# Tuning an antibody against the omega subunit of RNA polymerase

The target was omega, a small subunit of bacterial DNA-directed RNA polymerase, here from Pseudomonadota. The binding site was a mostly helical surface, with a hydrophobic patch bordered by charged and polar residues.

Target sequence: MARVTVEDCLDNLENRFELVMVASKRARQLAVGGKDAKVEWENDKPTVVALREISAGLIDRSVLEDAEEF

Starting antibody Fv: VH: QVQLVQSGGEVKKPGASVKVSCKASGYTDTIYEYSWVRQAPGQGLEWMGWINPDFDLKNYEQKFQGRVTMTTDTSTGTAYMELRSLTSDDTAVYYCARGEVYLRPGSTPGALEVWGQGTTVTVSS VL: DIQLTQSPDSLAVSLGERATINCKSSQSVFYSYNGKDLLAWYQQKPGQPPKLLIYWASNRASGVPDRFSGSGSGTDFTLTISSLQAEDVAVYYCQQDYKDSFTFGGGTKVDIK

Predicted starting complex, target first:
């Protein structure tokens, strides 16, 4: 069973394309951008952690406006 | 140059399961989504679901919930679709297809750009 | 879910003439962030898998001849074949993936009159 459902993430984002953009930007922030996760890592890769943050409503599309760290 | 090569056709009895494979060859440089689409004889296209292996995300069409499982093996570049509790209504050609889901210049997000050759599944007693 | 209704179910067009296929969605497929309608068109010839023709309502896929064009926005979309060729005999499908559950139209069979 998937730990994060698309349905849960799309409560906060318009569609899966927006989800992939937001989650990809956030995953980069977590992996190489020096940002702290807002949820426990639980041995998940950065992409899954980003999805869990989005599902929890802790990260939204505004992350796309953050400056690129690298 | 990306090709999706599917496993061969199968004949099944009602109540059985079928697992169709779809091997991607060639270069992968972005985030892809693999869809499964079936077509009964003389009918239109019916979307069954998609899987995004980069994010461990799946979405199944409601009528297949509980009967379908979609998986990927990223080490071999292979996607799988298993359909259980088959009936004669499941007789169809099953296609895998792949589309890019990362918005970037030059991409075709929102389209199934690459299709497999199809796998015929026949369910008969 | 978004339903797609294609019309007509079939049409016959003389060689070199214009063929027009319509697709109506039950709700908007417009994605405001990129300014595109998430509507695609596919061609399927007998015994073959579908082939992508048009994405984002009006963008031709690579290798698709200029005679194929897509237009429309929001809920009303059109595929036009400006000068029908013999190799264009096929069934054409519209498809949306704006929502996380995809839908296809019912298909339009195009024949030569």
């Amino acid at each position: 069973m998937a730990r994060v459902t698309v349905e849960d993430c799309l409560d906060n984002l318009e569609n899966r394309f927006e989800l992939v953009m937001v989650a990809s930007k956030r995953a980069r922030q977590l992996a190489v951008g020096g940002k702290d996760a807002k949820v426990e890592w639980e041995n998940d890769k950065p992409t899954v952690v980003a999805l869990r943050e989005i599902s929890a409503g802790l990260i939204d599309r505004s992350v796309l406006e953050d400056a690129e760290e690298f | 140059q990306v090709q999706l090569v599917q496993s061969g056709g199968e004949v099944k009895k009602p109540g059985a399961s079928v697992k169709v494979s779809c091997k991607a060859s060639g270069y992968t440089d972005t985030i892809y989504e693999y869809s499964w689409v079936r077509q009964a004889p003389g009918q239109g296209l019916e979307w069954m679901g998609w899987i995004n292996p980069d994010f461990d995300l799946k979405n199944y069409e409601q009528k297949f919930q509980g009967r379908v499982t979609m998986t990927t093996d990223t080490s071999t570049g292979t996607a799988y679709m298993e359909l259980r509790s088959l009936t004669s209504d499941d007789t169809a050609v099953y296609y895998c297809a792949r589309g890019e889901v990362y918005l970037r210049p030059g991409s075709t997000p929102g389209a199934l750009e690459v299709w497999g050759q199809g796998t015929t599944v026949t369910v008969s007693s | 879910d978004i339903q797609l209704t294609q019309s007509p179910d079939s049409l016959a067009v003389s060689l070199g003439e214009r063929a027009t296929i319509n697709c109506k969605s039950s709700q908007s497929v417009f994605y405001s962030y990129n300014g595109k309608d998430l509507l695609a068109w596919y061609q399927q010839k007998p015994g073959q898998p579908p082939k992508l023709l048009i994405y984002w309502a009006s963008n031709r896929a690579s290798g698709v001849p200029d005679r194929f064009s897509g237009s429309g926005s929001g809920t009303d979309f059109t595929l036009t074949i400006s000068s029908l060729q013999a190799e264009d005999v096929a069934v054409y499908y519209c498809q949306q993936d704006y929502k996380d559950s995809f839908t296809f139209g019912g298909g339009t069979k195009v024949d030569i009159k």

Residues are numbered sequentially along each chain, not by an antibody scheme. All structures and binding effects here were computed, so experiments might tell a different story.

At the start, the heavy chain covered the patch around target V6, V20 and L51, the light chain met target E14 and N15, and both chains gathered around target R16 and F17. Each mutant was compared with the parent sequence, meaning the best design up to that point.

## 1. Heavy-chain I31Y

With I31Y, predicted binding deteriorated versus the parent sequence. The isoleucine in CDR-H1 had rested against target V20, and tyrosine kept that contact while also reaching S24. Across the interface, however, light-chain D97 lost its packing and backbone hydrogen bond with target R16. The larger ring may have changed how the antibody sat.

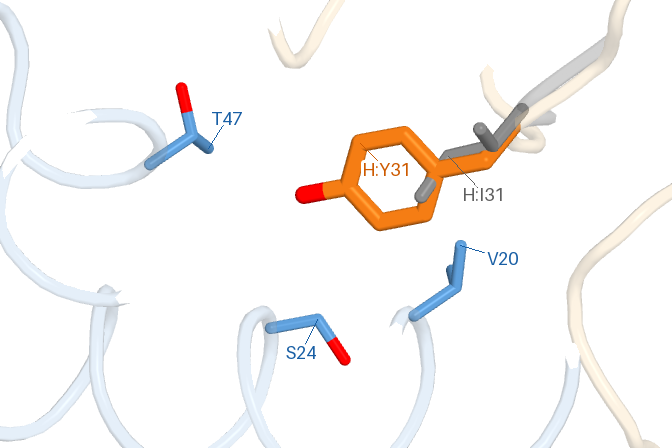
Heavy-chain I31Y, with the old side chain in gray, the new one in orange, and target V20, S24 and T47 in blue. Dashes in these pictures mark polar contacts in a single prediction; the text counts only contacts that most of the models share.

## 2. Heavy-chain L57V

The L57V substitution left predicted affinity about the same, and it was not kept. Leucine in CDR-H2 had touched target V6 and L51, whereas the shorter valine reached only V6. Polar links from this loop to target K45 and T47 also disappeared, while light-chain Y31 gained a hydrogen bond to target E18. A smaller hydrophobic residue seemed tolerable here.

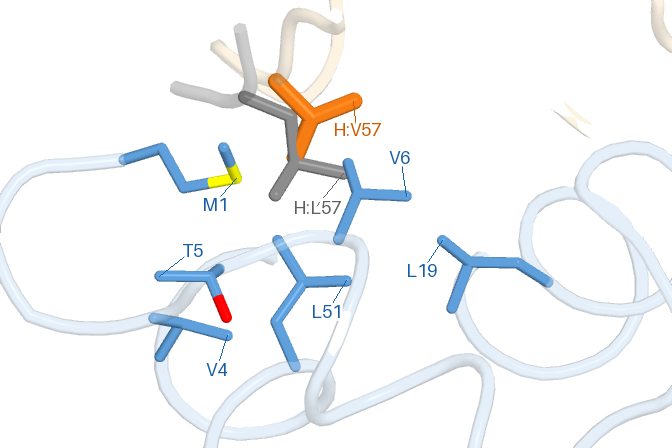
Heavy-chain L57V among target residues including V6, L19 and L51.

## 3. Heavy-chain W50M

W50M yielded a binder predicted to grip the target less firmly than the parent sequence did. Tryptophan had lain against target V6 and R16, but methionine found no stable contact. The broad ring probably filled a space that a slim, flexible side chain could not.

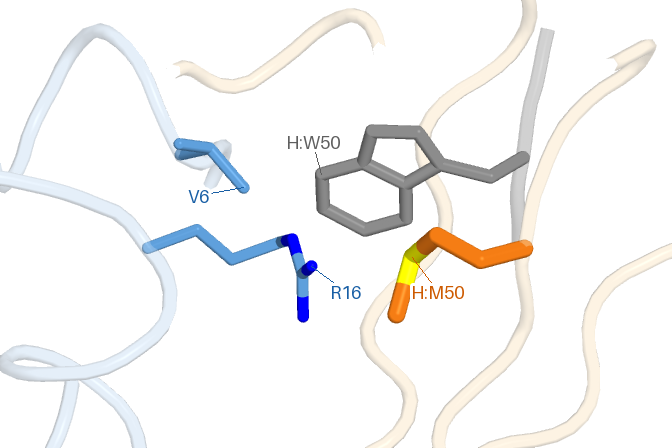
Heavy-chain W50M beside target V6 and R16.

## 4. Heavy-chain N52R

Carrying N52R, the antibody formed a weaker modelled interaction than the parent sequence. Asparagine had only grazed target V20. Arginine packed against it, but heavy-chain I31 lost its own contact there, and heavy-chain D54 lost backbone hydrogen bonds to target K45 and T47. A long, charged side chain was probably a poor fit beside the hydrophobic patch.

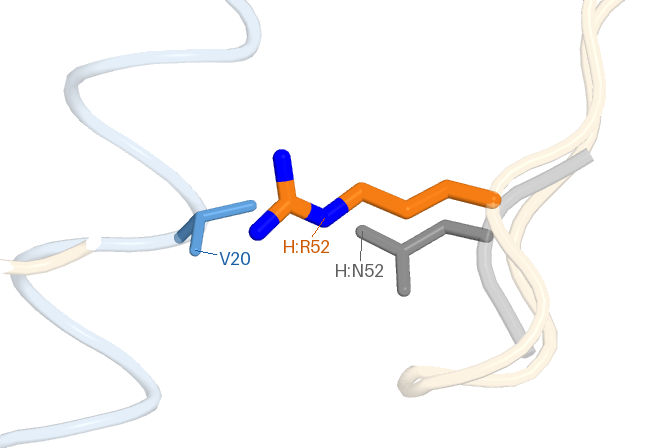
Heavy-chain N52R next to target V20.

## 5. Heavy-chain N52G

Following N52G, predicted binding was reduced. Glycine gave up even the light touch on target V20, heavy-chain F55 lost that residue too, and the backbone hydrogen bonds of heavy-chain D54 again went missing. A side chain here may have helped shape CDR-H2 despite making little contact itself.

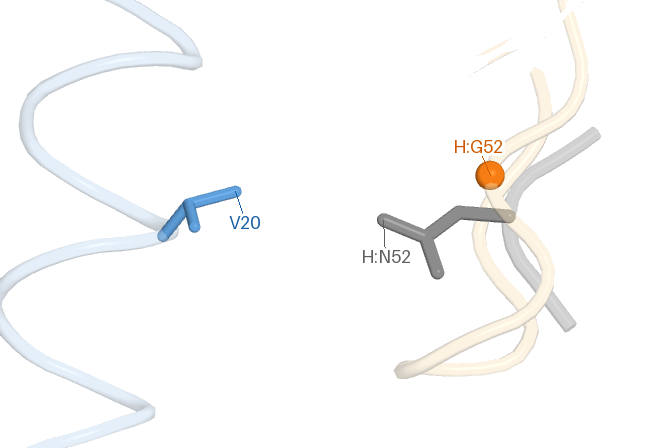
Heavy-chain N52G next to target V20.

## 6. Heavy-chain L57R

With L57R, computed binding fell below that of the parent sequence. Arginine retained leucine's contacts with target V6 and L51 and added L19, while light-chain D100 lost touch with target L10. Arginine's partners were all hydrophobic, so the cost of placing a charge among them probably outweighed the extra packing.

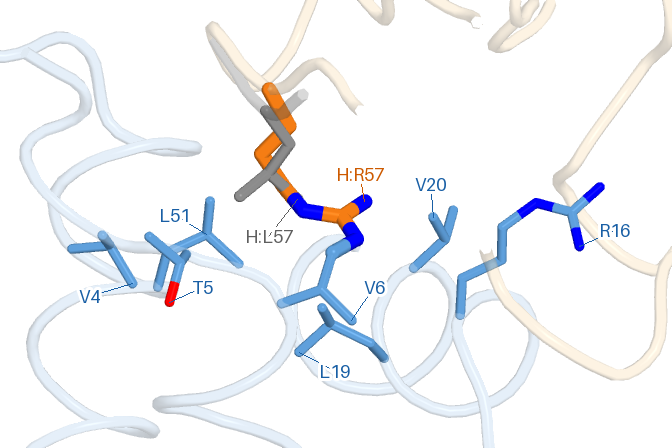
Heavy-chain L57R among target residues including V6, R16, L19 and L51.

## 7. Heavy-chain E33V

The E33V substitution compromised predicted affinity. Glutamate in CDR-H1 had packed against target R16 and formed a salt bridge with it. Valine touched target F17 instead, and the antibody shifted, with heavy-chain W50 leaving target V6 and meeting F17 and V20. The charge pair appeared to help fix the antibody's position.

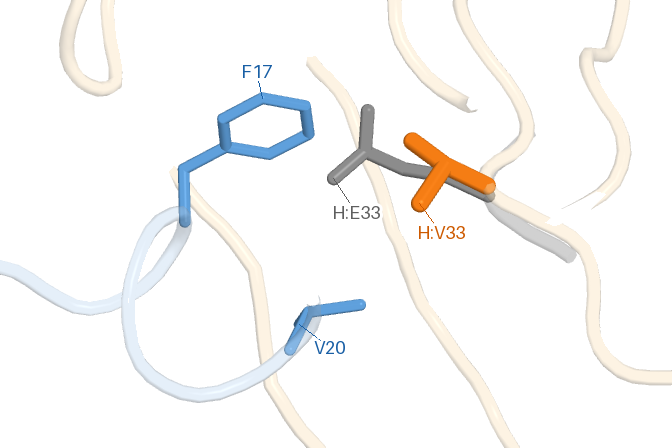
Heavy-chain E33V near target F17 and V20, with the old binder superimposed on the new pose.

## 8. Light-chain F102D

F102D gave a binder expected to hold the target about as firmly as the parent sequence, which stayed in place. Phenylalanine in CDR-L3 had leaned on target R16, and aspartate replaced that contact with a salt bridge. Light-chain K99 gained a backbone hydrogen bond to the same arginine, but CDR-H2 lost contacts with target V20, K45 and T47. The gains and losses may have cancelled.

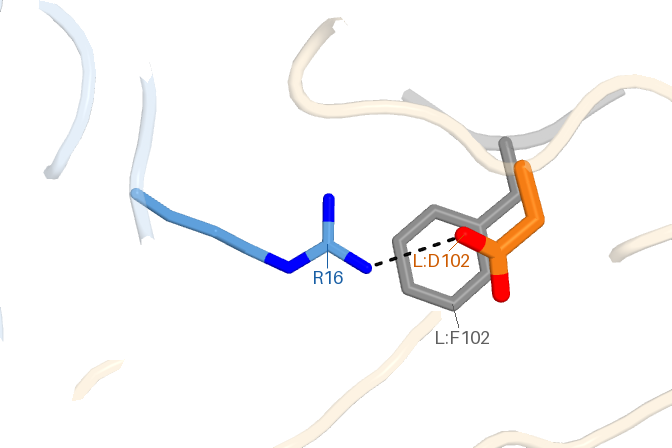
Light-chain F102D beside target R16.

## 9. Heavy-chain N52L

Carrying N52L, the antibody formed a stronger predicted interaction, and this mutant became the parent sequence. Leucine only brushed target V20, just as asparagine had, so the contacts did not explain the gain. One reading, consistent with the arginine and glycine results, is that a medium-sized nonpolar side chain supported the loop and suited its greasy surroundings.

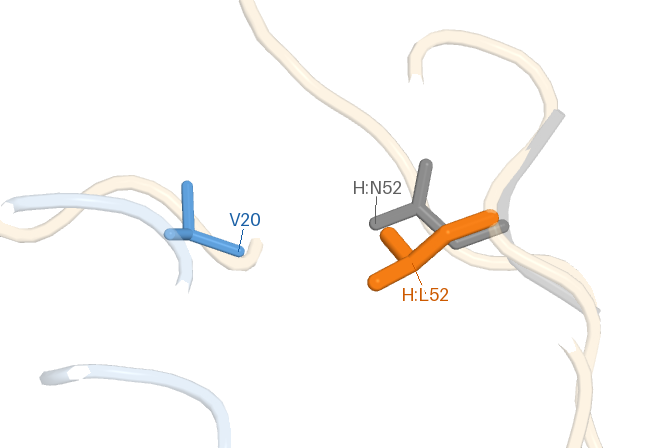
Heavy-chain N52L next to target V20.

## 10. Heavy-chain P53R

After P53R, modelled binding was weaker than in the new parent sequence. Proline had made a backbone hydrogen bond to target K45, whereas arginine hardly reached that residue. Losing proline's rigid ring may have loosened CDR-H2, and a positive charge near a lysine was unlikely to help.

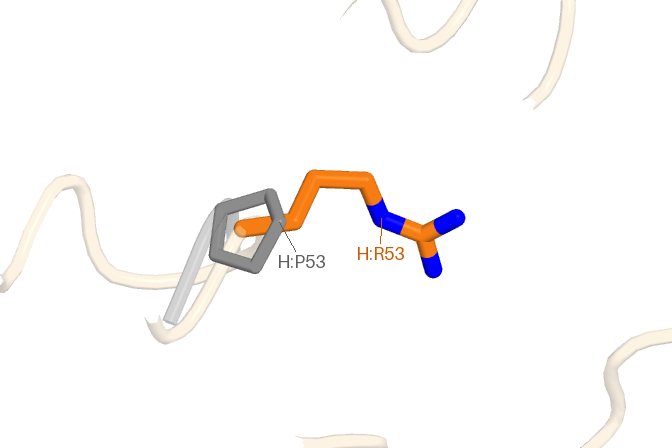
Heavy-chain P53R, with no target residue near enough to be drawn.

## 11. Light-chain D97S

With D97S, predicted binding held roughly steady, and the parent sequence was retained. Serine kept the backbone hydrogen bond to target R16 but gave up aspartate's packing and salt bridge. Light-chain K99 added a backbone hydrogen bond to that arginine, perhaps compensating. This acid thus looked more dispensable than heavy-chain E33, although they shared a partner.

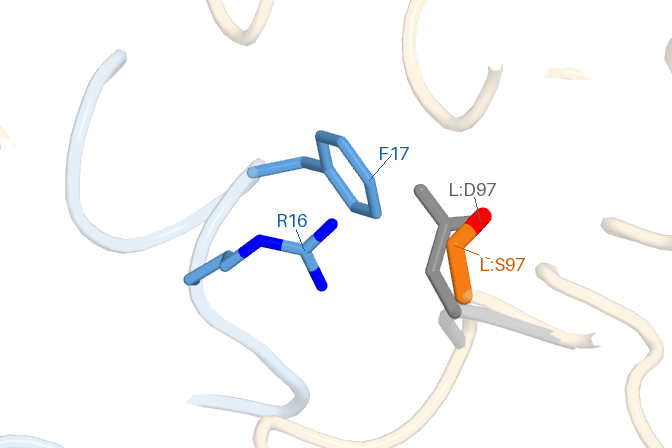
Light-chain D97S beside target R16 and F17.

## 12. Heavy-chain F55L

The F55L substitution lowered computed affinity. Phenylalanine had spanned target V20, A23, T47 and L51, but leucine held only V20. Neighbouring heavy-chain P53 and D54 also lost backbone hydrogen bonds to the target. Hydrophobic character alone was apparently not enough without the reach of the ring.

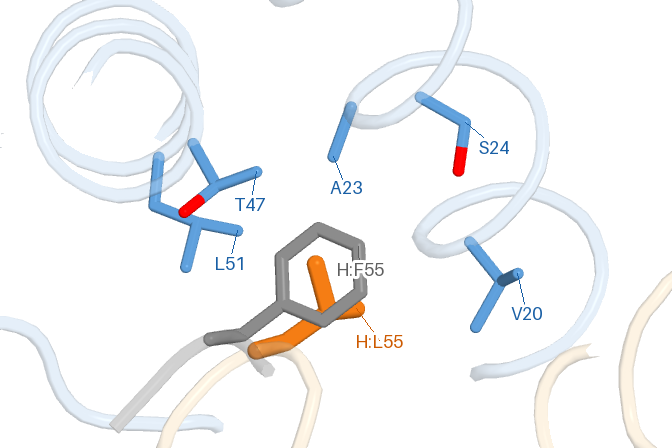
Heavy-chain F55L with target V20, A23, S24, T47 and L51.

## 13. Heavy-chain P53G

P53G produced a binder with a looser predicted grip than the parent sequence. Glycine preserved the backbone hydrogen bond to target K45, and new contacts appeared elsewhere with target T5, E14 and R16, so the contacts offered no explanation. Since arginine had also fared worse, proline's restraint on the backbone was plausibly what mattered.

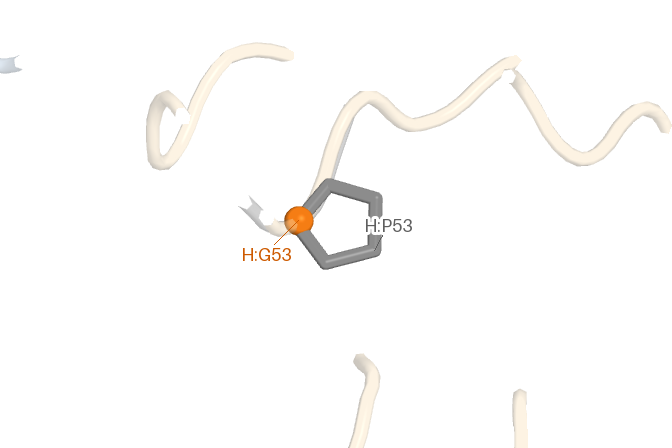
Heavy-chain P53G, with no target residue within drawing range.

## 14. Heavy-chain L57E

Carrying L57E, the antibody formed a far weaker modelled interaction than the parent sequence. Glutamate still touched target V6 and L51 and added T5, but heavy-chain P53 and D54 lost their backbone hydrogen bonds to the target. Together with the valine and arginine results, this suggested that the hydrophobic surface tolerated a shorter side chain better than a charge of either sign.

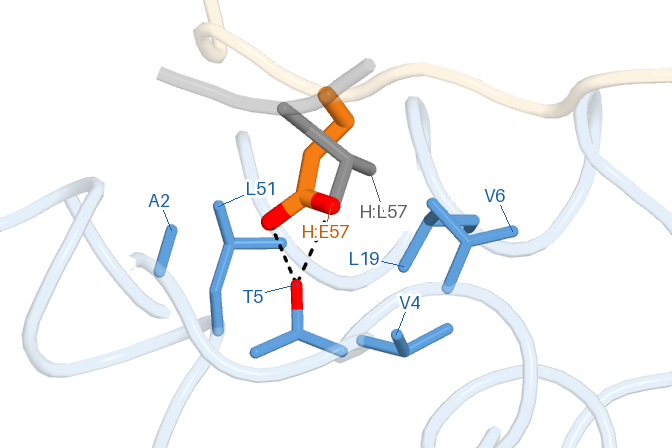
Heavy-chain L57E among target residues including T5, V6, L19 and L51.

## 15. Heavy-chain L103I

Following L103I, predicted binding was essentially unaltered, and leucine stayed. Both isomers packed against target F17 and M21 from CDR-H3. This spot seemed indifferent to where the hydrophobic side chain branched.

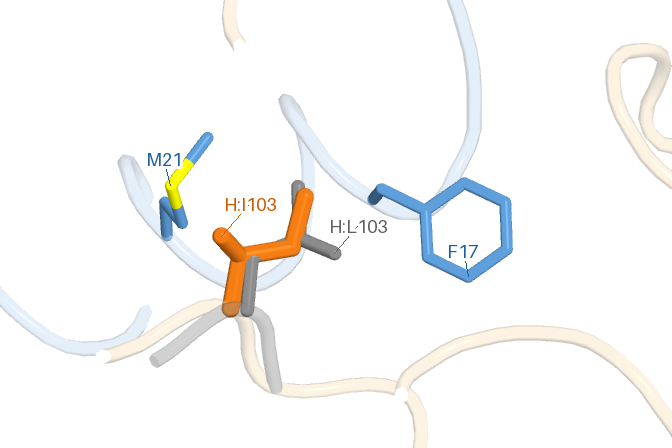
Heavy-chain L103I beside target F17 and M21.

## 16. Light-chain Y31N

With Y31N, predicted binding improved over the parent sequence, and the substitution was kept. Tyrosine in CDR-L1 had lain against target E14 and N15. Asparagine instead hydrogen-bonded to N15, and light-chain S32 gained a hydrogen bond to target E14, although light-chain D97 lost its packing on target R16. A compact polar residue probably suited this polar loop better than a bulky ring.

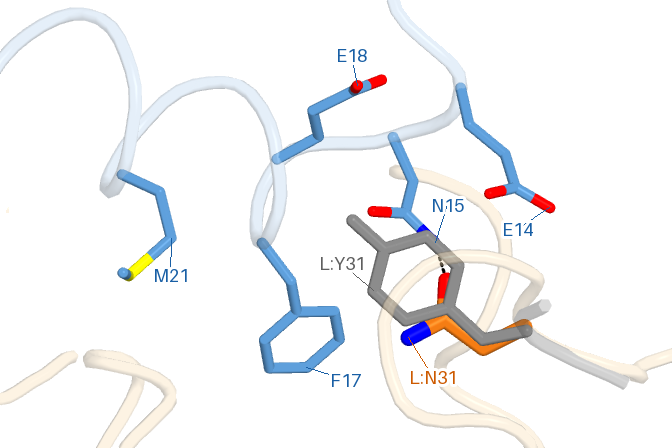
Light-chain Y31N with target E14, N15, F17, E18 and M21.

## The final design

The best design combined heavy-chain N52L + light-chain Y31N, and its predicted binding was far better than that of the starting antibody. Its interface was modelled with confidence.

Final sequence: VH: QVQLVQSGGEVKKPGASVKVSCKASGYTDTIYEYSWVRQAPGQGLEWMGWILPDFDLKNYEQKFQGRVTMTTDTSTGTAYMELRSLTSDDTAVYYCARGEVYLRPGSTPGALEVWGQGTTVTVSS VL: DIQLTQSPDSLAVSLGERATINCKSSQSVFNSYNGKDLLAWYQQKPGQPPKLLIYWASNRASGVPDRFSGSGSGTDFTLTISSLQAEDVAVYYCQQDYKDSFTFGGGTKVDIK

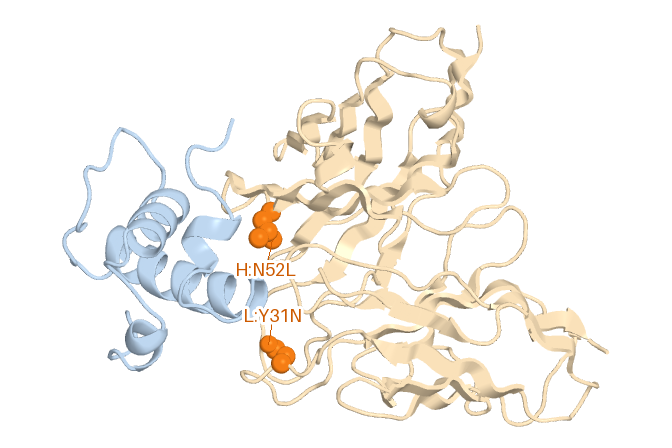
The final complex, with the target in pale blue, the antibody in pale orange, and the side chains of heavy-chain N52L + light-chain Y31N as orange spheres.

## What this target wants from a binder

The predictions favored hydrophobic coverage of the patch formed by target V6, V20, A23 and L51, with aromatic rings at heavy-chain 50 and 55 and an aliphatic residue at 57. In the same loop, they preferred leucine at 52 and proline at 53, possibly for structural support. Either leucine or isoleucine at heavy-chain 103 served to cover target F17 and M21.

At the polar border, they favored glutamate at heavy-chain 33 to pair with target R16, and a small hydrogen-bonding residue at light-chain 31 to meet target N15. Light-chain 97 and 102 were more forgiving, as neither removing nor adding a salt bridge there made much difference.

The predictions argued against charge at heavy-chain 57, arginine or glycine at heavy-chain 52 and 53, tyrosine at heavy-chain 31, and giving up the CDR-H2 aromatic rings. Several mutants touched more of the target at the substituted position and still fared worse, so matching the local chemistry was a better guide than adding contacts.